Mutations in a minibinder designed against a YhcH/YjgK/YiaL family protein

The target is a YhcH/YjgK/YiaL family protein from Eubacteriales.

Target sequence: MLTTSLNLAPKYDYLAEKFQKAYAFLRRDDLAQLETGSHPIDGEDVVANVQRYTTMPKEQARFESHDRFFDIQFMVEGEELFGYVPRDLVSSEPYDAQNDMTFHAEPENPLAASYILLKKGDLAIVPPEDAHKPRCAAGEPKPVVKIVVKVRV

Starting binder sequence: GKSRAEIILDNFEEQYEQMEKQLPKVMNSELMLRFFFNEVEQDYEQLKAYIKELKENGEDEELLKKFEELYEKFEKLFEEAKERLKKLKQ

Co-folded model of the target and the binder:
């Protein structure tokens, strides 16, 4: 997993052209006014999902991973704790191929997981090899606006 | 002012309204409808967990009823997404 601010993300642009399209979208000045839901950037290869939800205590959230897409998780408004653990360090439930979703057990050692505060303007890039736990409250449950850009592997 | 639970209810009500508007806009793409399905599932799982916490803490019965009514709305929206996915797959 990589975490950075949007302004610094291009320094890691040795990745595919699809990430450049994602970053260009995230530089728009109207992100907070976008409707909740899917906004295609490049067909089905690069899709921005605008999400609005309330964060919850991290003990109520689950680790998940995706096989077919990278996630670029960008915080537009609010903040959340964003959990990370390499997926090979946790037990996996069966892969849901229709929804491209695998849920994972908590690591037996809590220190095997890392939690990073994502604030407005911060992002995380999550490859298929990493399990992540979004939506975790950094304190009290609070609303966020987040964009998850799905970039097809 | 409003209690913490009342503020959270307002936030979940707004969250529901945003998701309900999204369904007719995503139903022309299997991929986007599956993103919607995953999102709604996470929404109602969060609400379910919070309702359990409120019950354990002895929250006001009238407020709990409002949370449970909202949970039923999310569950219905999730079932609608599931039915739509079946129709897309033929």
């Amino acid at each position: 997993m990589l975490t950075t601010s949007l302004n610094l993300a291009p320094k890691y642009d040795y990745l595919a052209e699809k990430f450049q399209k994602a970053y260009a979208f995230l530089r728009r000045d109207d992100l907070a006014q976008l409707e909740t839901g899917s906004h295609p950037i490049d067909g089905e290869d690069v899709v921005a999902n605008v999400q609005r939800y309330t964060t919850m205590p991290k003990e109520q959230a689950r680790f998940e991973s995706h096989d077919r897409f990278f996630d670029i998780q960008f915080m537009v408004e609010g903040e959340e704790l964003f959990g990370y653990v390499p997926r090979d360090l946790v037990s996996s439930e069966p892969y849901d191929a229709q929804n491209d979703m695998t849920f994972h057990a908590e690591p037996e050692n809590p220190l095997a997981a890392s939690y990073i505060l994502l604030k407005k303007g911060d992002l995380a890039i999550v490859p298929p090899e990493d399990a992540h736990k979004p939506r975790c409250a950094a304190g009290e449950p609070k609303p966020v606006v987040k964009i998850v850009v799905k970039v097809r592997v | 002012g409003k209690s913490r639970a009342e503020i959270i209810l307002d936030n979940f009500e707004e969250q529901y309204e945003q998701m309900e508007k999204q369904l007719p806009k995503v139903m022309n793409s299997e991929l986007m409808l599956r993103f919607f399905f995953n999102e709604v599932e996470q929404d109602y799982e969060q609400l379910k967990a919070y309702i359990k916490e409120l019950k354990e803490n002895g929250e006001d019965e009238e407020l709990l009823k409002k949370f449970e009514e909202l949970y039923e709305k999310f569950e219905k929206l999730f079932e609608e997404a599931k039915e739509r996915l079946k129709k897309l797959k033929q």

All structures and effects described here are computed predictions, and no binding was measured.

(1) Asn11His + Lys25Arg + Arg34Tyr comes out far behind the template (the best design so far, here the starting binder) in the prediction. In the template, Asn11 rests against target Pro143, Lys25 pairs with target Glu35, and Arg34 hydrogen-bonds to target Gln98 and Asn99. The mutant cannot be placed reliably, so the cause is unresolved.

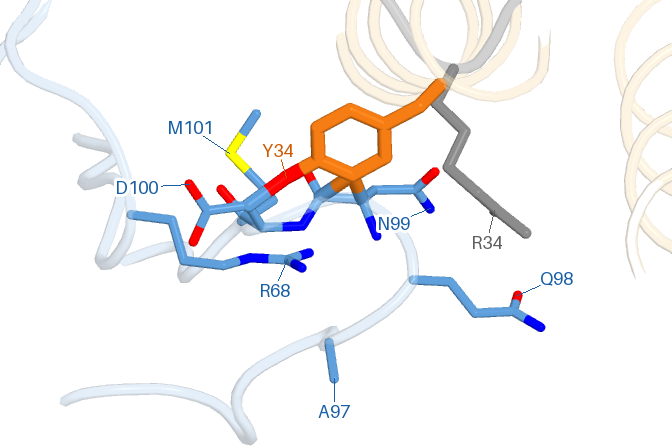
Arg34Tyr near target Gln98 and Asn99, with the old side chain gray, the new one orange and target residues blue. Here and below, any dashes link polar atoms that lie close in one sampled model; the discussion ignores those that don't recur across predictions.

(2) Asn11Val + Gln42Ala + Gln46Ala ranks far worse, with no dependable binding mode. Both glutamines, on helix 2, hydrogen-bond to target Arg135 in the template, and Gln46 also reaches the backbone of target Thr54. Alanine cannot make these bonds, a plausible cost, although the change beside target Pro143 may contribute.

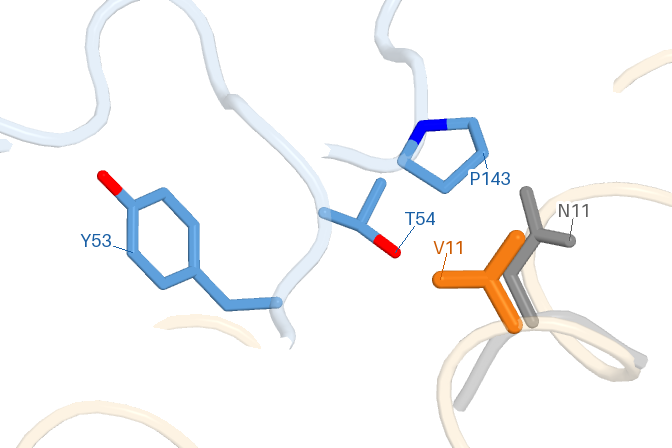
Asn11Val, laid onto the template's pose, with target Tyr53, Thr54 and Pro143.

(3) Asn11Ile + Arg34Gln + Gln46Tyr is expected to be a much weaker binder, and its placement is uncertain. A branched hydrocarbon replaces the amide near target Pro143, a positive charge is lost beside target Gln98, and a bulky ring replaces the amide bridging target Thr54 and Arg135. Any of these could be responsible.

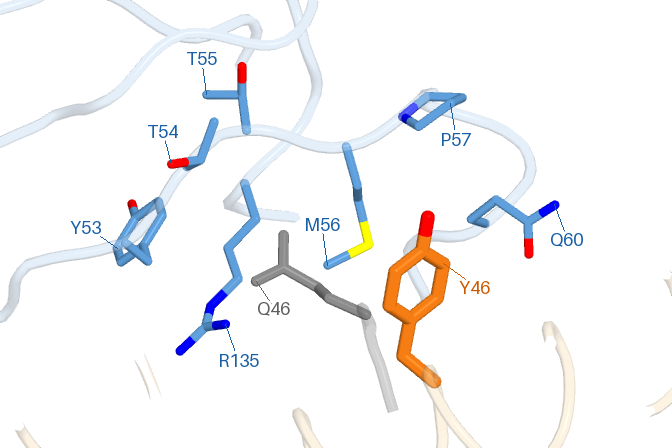
Gln46Tyr with target Thr54, Met56 and Arg135.

(4) With Ile8Met + Gln15Asp + Phe35Tyr, predicted affinity falls sharply and no reliable complex emerges. In the template, Ile8 touches target Pro141, Gln15 bonds to the target Thr54 backbone, and Phe35 lies among target Val47, Asn49, Phe69 and Lys150. Aspartate may be too short for that bond, and a hydroxyl may suit the partly hydrophobic Phe35 site poorly.

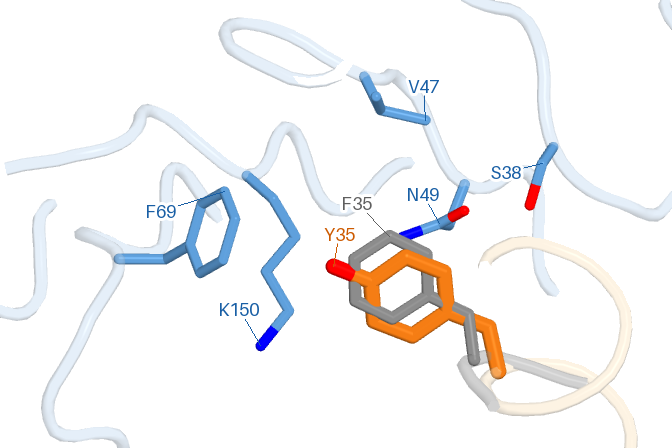
Phe35Tyr with target Val47, Asn49, Phe69 and Lys150.

(5) Glu39Tyr + Gln46Trp ranks far worse. Tyr39 bonds to the backbone of target Arg52 but gives up the glutamate's bond to target Gln51 and salt bridge to target Arg135. Trp46 keeps the bond to target Thr54 and covers more surface, yet loses its own bond to Arg135. Binder Ala49 and Glu53 also lose hold of target Gln60. The added bulk apparently cannot replace this polar network.

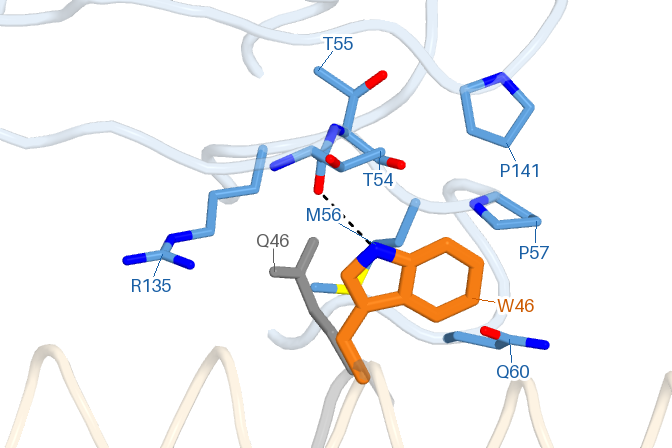
Gln46Trp with target Thr54, Met56, Pro57, Gln60 and Arg135.

(6) Arg4Leu + Met32Phe comes out ahead in the prediction and becomes the template. Leu4, on helix 1, gives up a salt bridge to target Glu140 and only grazes the surface. Phe32, on helix 2, keeps the methionine's contacts with target Ser38 and Pro40 and adds target Val47. Better filling of this hydrophobic patch is a likely explanation, though neither mutation is tested alone.

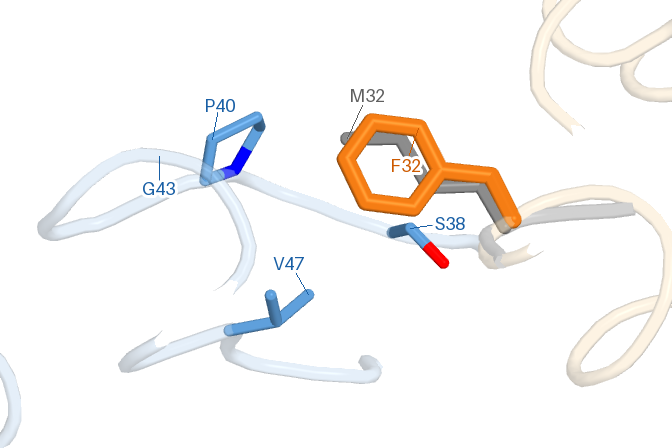
Met32Phe with target Ser38, Pro40 and Val47.

(7) Phe12Val + Leu31Tyr is expected to hurt considerably. The smaller Val12 no longer reaches target Met56. Tyr31 retains the leucine's contacts with target Glu44 and Phe69, adding a bond to the Glu44 backbone and contact with target Val47. Binder Phe35 meanwhile loses Val47, suggesting that the new ring crowds its neighbour.

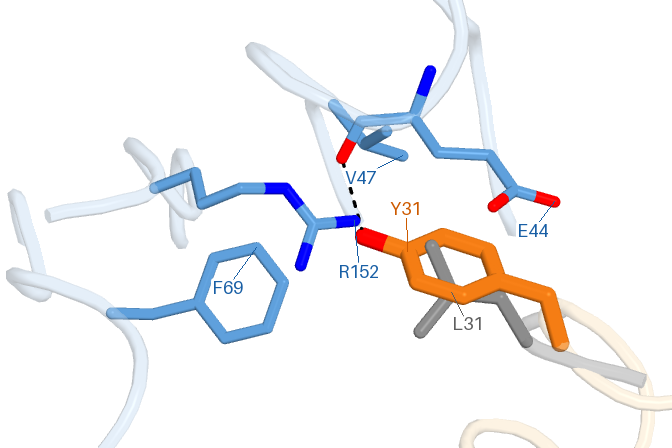
Leu31Tyr with target Glu44, Val47 and Phe69.

(8) Gln15Leu + Leu85Asn ranks far worse and finds no trustworthy pose. Gln15 lies along target Arg52 and Tyr53 and bonds to both the backbone and side chain of target Thr54, which leucine cannot do. Leu85, on helix 3, is marginal to the interface, but a polar replacement could disturb the binder's own packing.

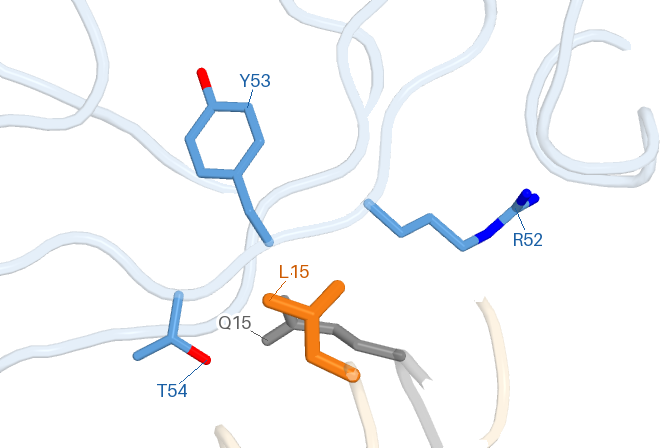
Gln15Leu with target Arg52, Tyr53 and Thr54.

(9) Phe12Leu + Phe37Asp leaves predicted affinity about level, and the template stays. Leu12 still touches target Met56, whereas Asp37 loses the ring's contact with target Asn99. Elsewhere, binder Ser29 gains a bond to target Glu44 while helix 1 loosens from target Thr36. Neither phenylalanine appears essential.

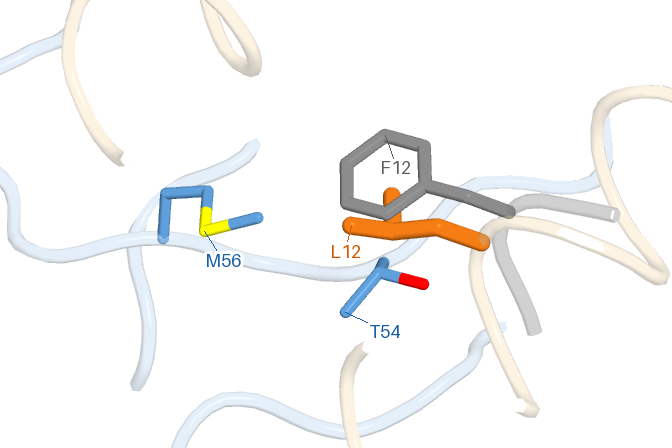
Phe12Leu with target Thr54 and Met56.

(10) Arg34Gln + Phe35Leu + Gln46Asn comes out behind in the prediction. Gln34 preserves the bond to the target Gln98 backbone. Leu35, however, keeps only target Lys150, losing Val47 and Asn49, and Asn46 touches target Met56 without bonding to Thr54 or Arg135. Both smaller side chains seem to fall short of their partners.

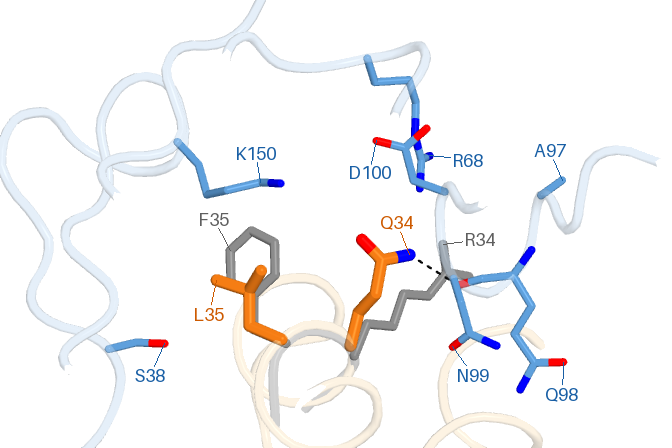
Phe35Leu and Arg34Gln with target Gln98, Asn99 and Lys150.

(11) Leu31Met + Phe35Met is expected to be a weaker binder. Met31 adds target Val47 to the leucine's contacts, while Met35 holds target Val47 and Asn49 but loses Lys150. Flexible chains may fill this site less well than leucine and a flat, rigid ring.

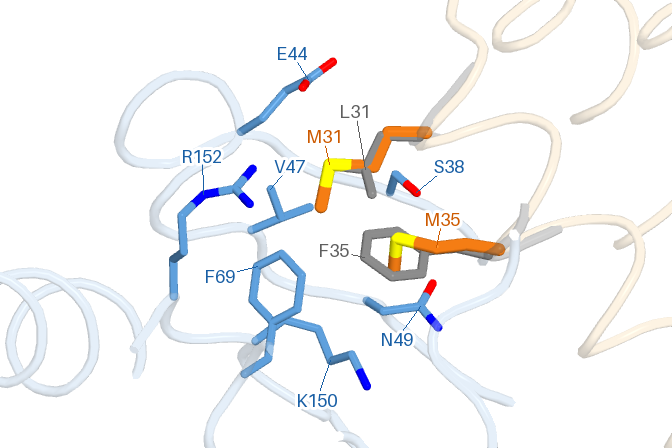
Phe35Met and Leu31Met with target Glu44, Val47, Asn49, Phe69 and Lys150.

(12) For Gln15Glu + Leu31Val, predicted affinity falls a long way. Glu15 keeps the backbone bond to target Thr54 but loses the one to its side chain, and the shorter Val31 no longer reaches target Phe69. Binder Phe12 also leaves target Met56. The new charge and the lost hydrophobic contacts could each matter.

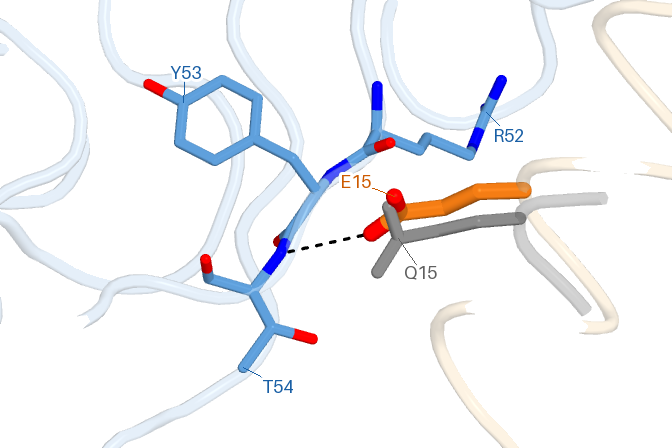
Gln15Glu with target Arg52, Tyr53 and Thr54.

(13) Glu39Ser + Gln42Trp ranks worse. Ser39 makes only glancing contact with the glutamate's partners, target Gln51 and Arg135. Trp42 spreads over target Ala61, Glu64, Pro134 and Arg135, bonding to Glu64 instead of Arg135. The broader contact seemingly does not repay the lost polar bonds.

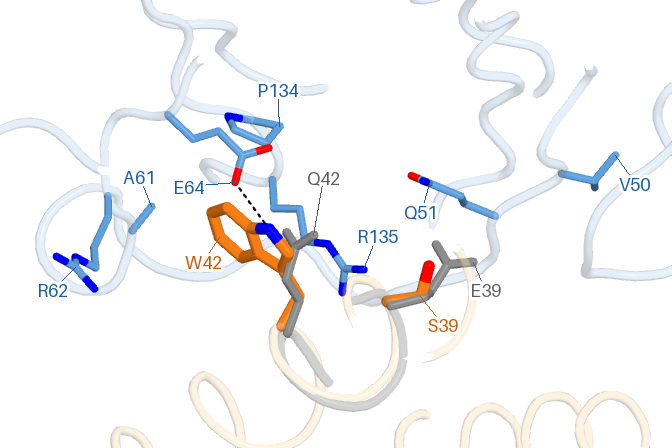
Gln42Trp and Glu39Ser with target Gln51, Glu64, Pro134 and Arg135.

(14) Met19Leu + Phe37Arg + Glu39Asp is expected to be a stronger binder and becomes the template. Leu19, like the methionine, just brushes target Thr36. Arg37 turns a packing contact with target Asn99 into a hydrogen bond, which may suit that polar loop better. Asp39 keeps the bond to target Gln51 but drops the salt bridge to Arg135, so that pairing appears dispensable. Binder Ser29 and Phe32 also engage target Glu44. No single mutation can be credited.

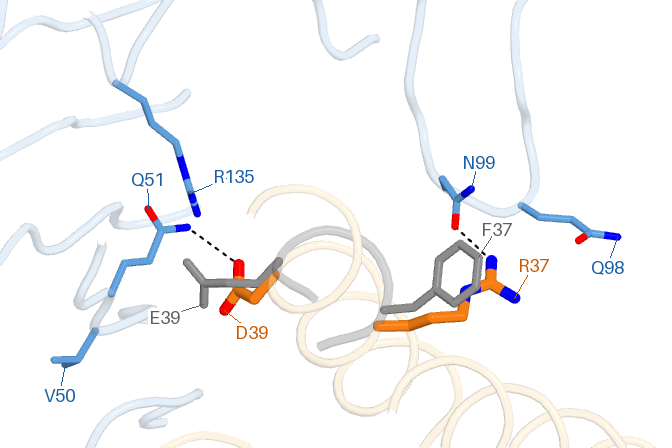
Glu39Asp and Phe37Arg with target Gln51, Asn99 and Arg135.

(15) Gln22Glu + Arg34Ser + Glu41Tyr ranks about the same, leaving the template in place. Glu22 adds target Gly37 to its contact with Thr36, and Tyr41 reaches target Phe103. Ser34 loses the bond to target Gln98, but binder Arg37 now bonds to that residue, perhaps compensating. Binder Gln42 switches from target Arg135 to Glu64.

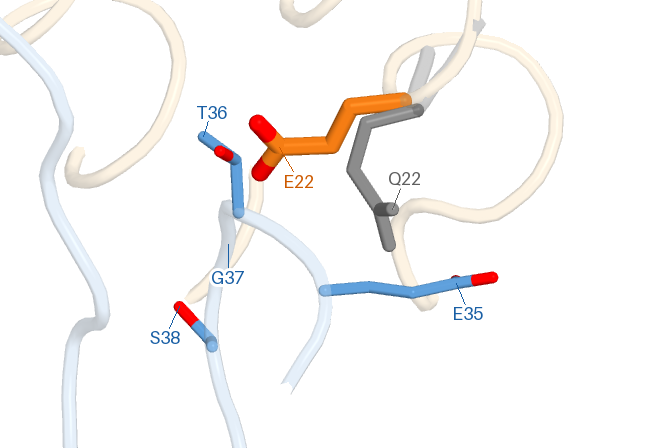
Gln22Glu with target Glu35, Thr36 and Gly37.

(16) Gln22Glu + Gln46Ala + Lys82Gln comes out far behind in the prediction. Glu22 makes the contacts it made in mutant 15, and position 82 stays clear of the target. Ala46 still touches target Met56 but loses the bonds to target Thr54 and Arg135, making it the likeliest cause.

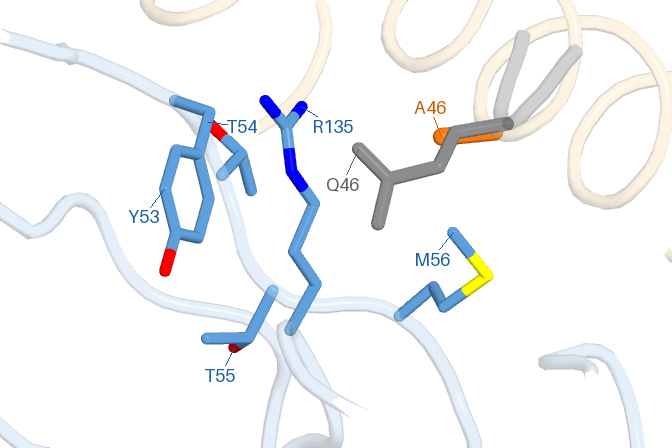
Gln46Ala with target Thr54, Met56 and Arg135.

(17) Gln18Asp + Gln22Glu + Gln46Ala is expected to hurt greatly, and the binder has no well-defined position. Alanine again removes the amide linking target Thr54 and Arg135. The two added acids, at positions near target Thr36, might also be repelled by target Glu35.

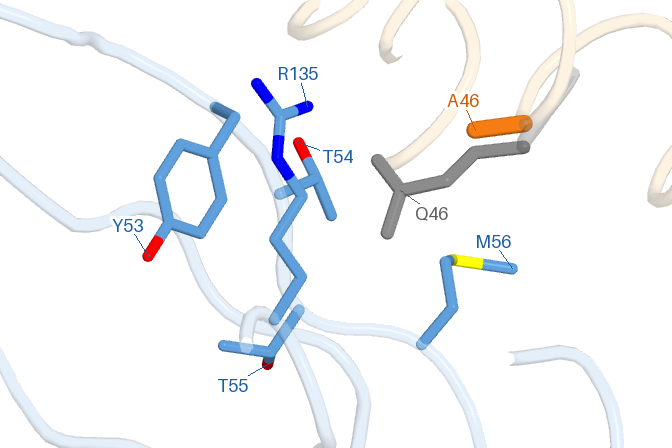
Gln46Ala, laid onto the template's pose, with target Thr54, Met56 and Arg135.

(18) Asn11Val + Ser29Asp ranks far worse, without a credible pose. Ser29, in a binder loop, hydrogen-bonds to target Glu44, so aspartate would bring like charges together. Asn11 only skims target Thr54 and Pro143, and its contacts do not explain why every mutant replacing it fares badly.

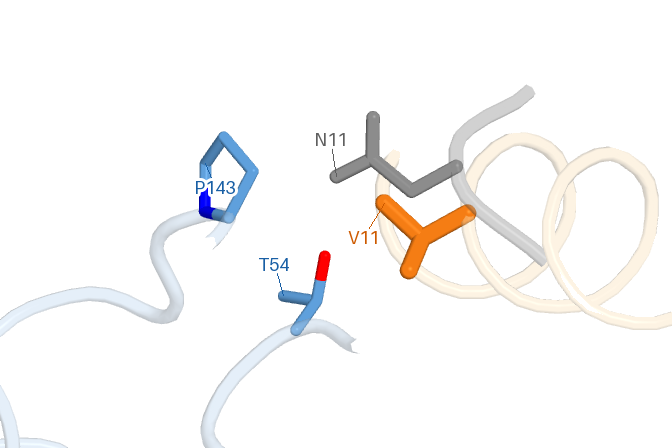
Asn11Val with target Thr54 and Pro143.

The best design is mutant 14, which carries Arg4Leu + Met19Leu + Met32Phe + Phe37Arg + Glu39Asp. It ranks far better than the starting binder, and its interface is predicted with confidence.

Final binder sequence: GKSLAEIILDNFEEQYEQLEKQLPKVMNSELFLRFFRNDVEQDYEQLKAYIKELKENGEDEELLKKFEELYEKFEKLFEEAKERLKKLKQ

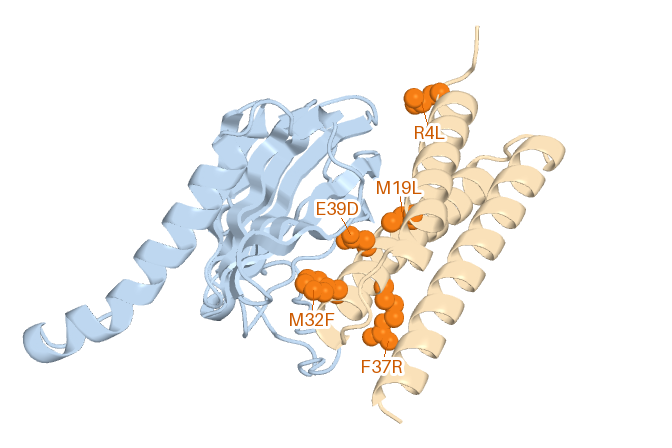
The final complex, with the target pale blue, the binder pale orange and side chains that differ from the start as orange spheres.

The predictions favor a binder that combines a hydrophobic cluster with polar side chains of the right reach. The cluster comprises Leu31 against target Phe69, Phe32 over target Pro40 and Val47, and Phe35 among target Val47, Asn49, Phe69 and Lys150. Glutamine is preferred at binder positions 15 and 46, where both bond to target Thr54 and Gln46 also holds target Arg135, supported by binder Gln42 and Asp43. The best design also uses a short acid at 39 for target Gln51, arginine at 37 for target Asn99, and serine at 29 for target Glu44. Binder positions 12, 22, 34 and 41 tolerate some change.

The predictions argue against replacing Asn11, Gln15, Leu31, Phe35 or Gln46, placing an acid beside target Glu44, or trading the polar contacts around target Arg135 for large aromatic rings. Because every mutant carries several mutations, these preferences remain inferences.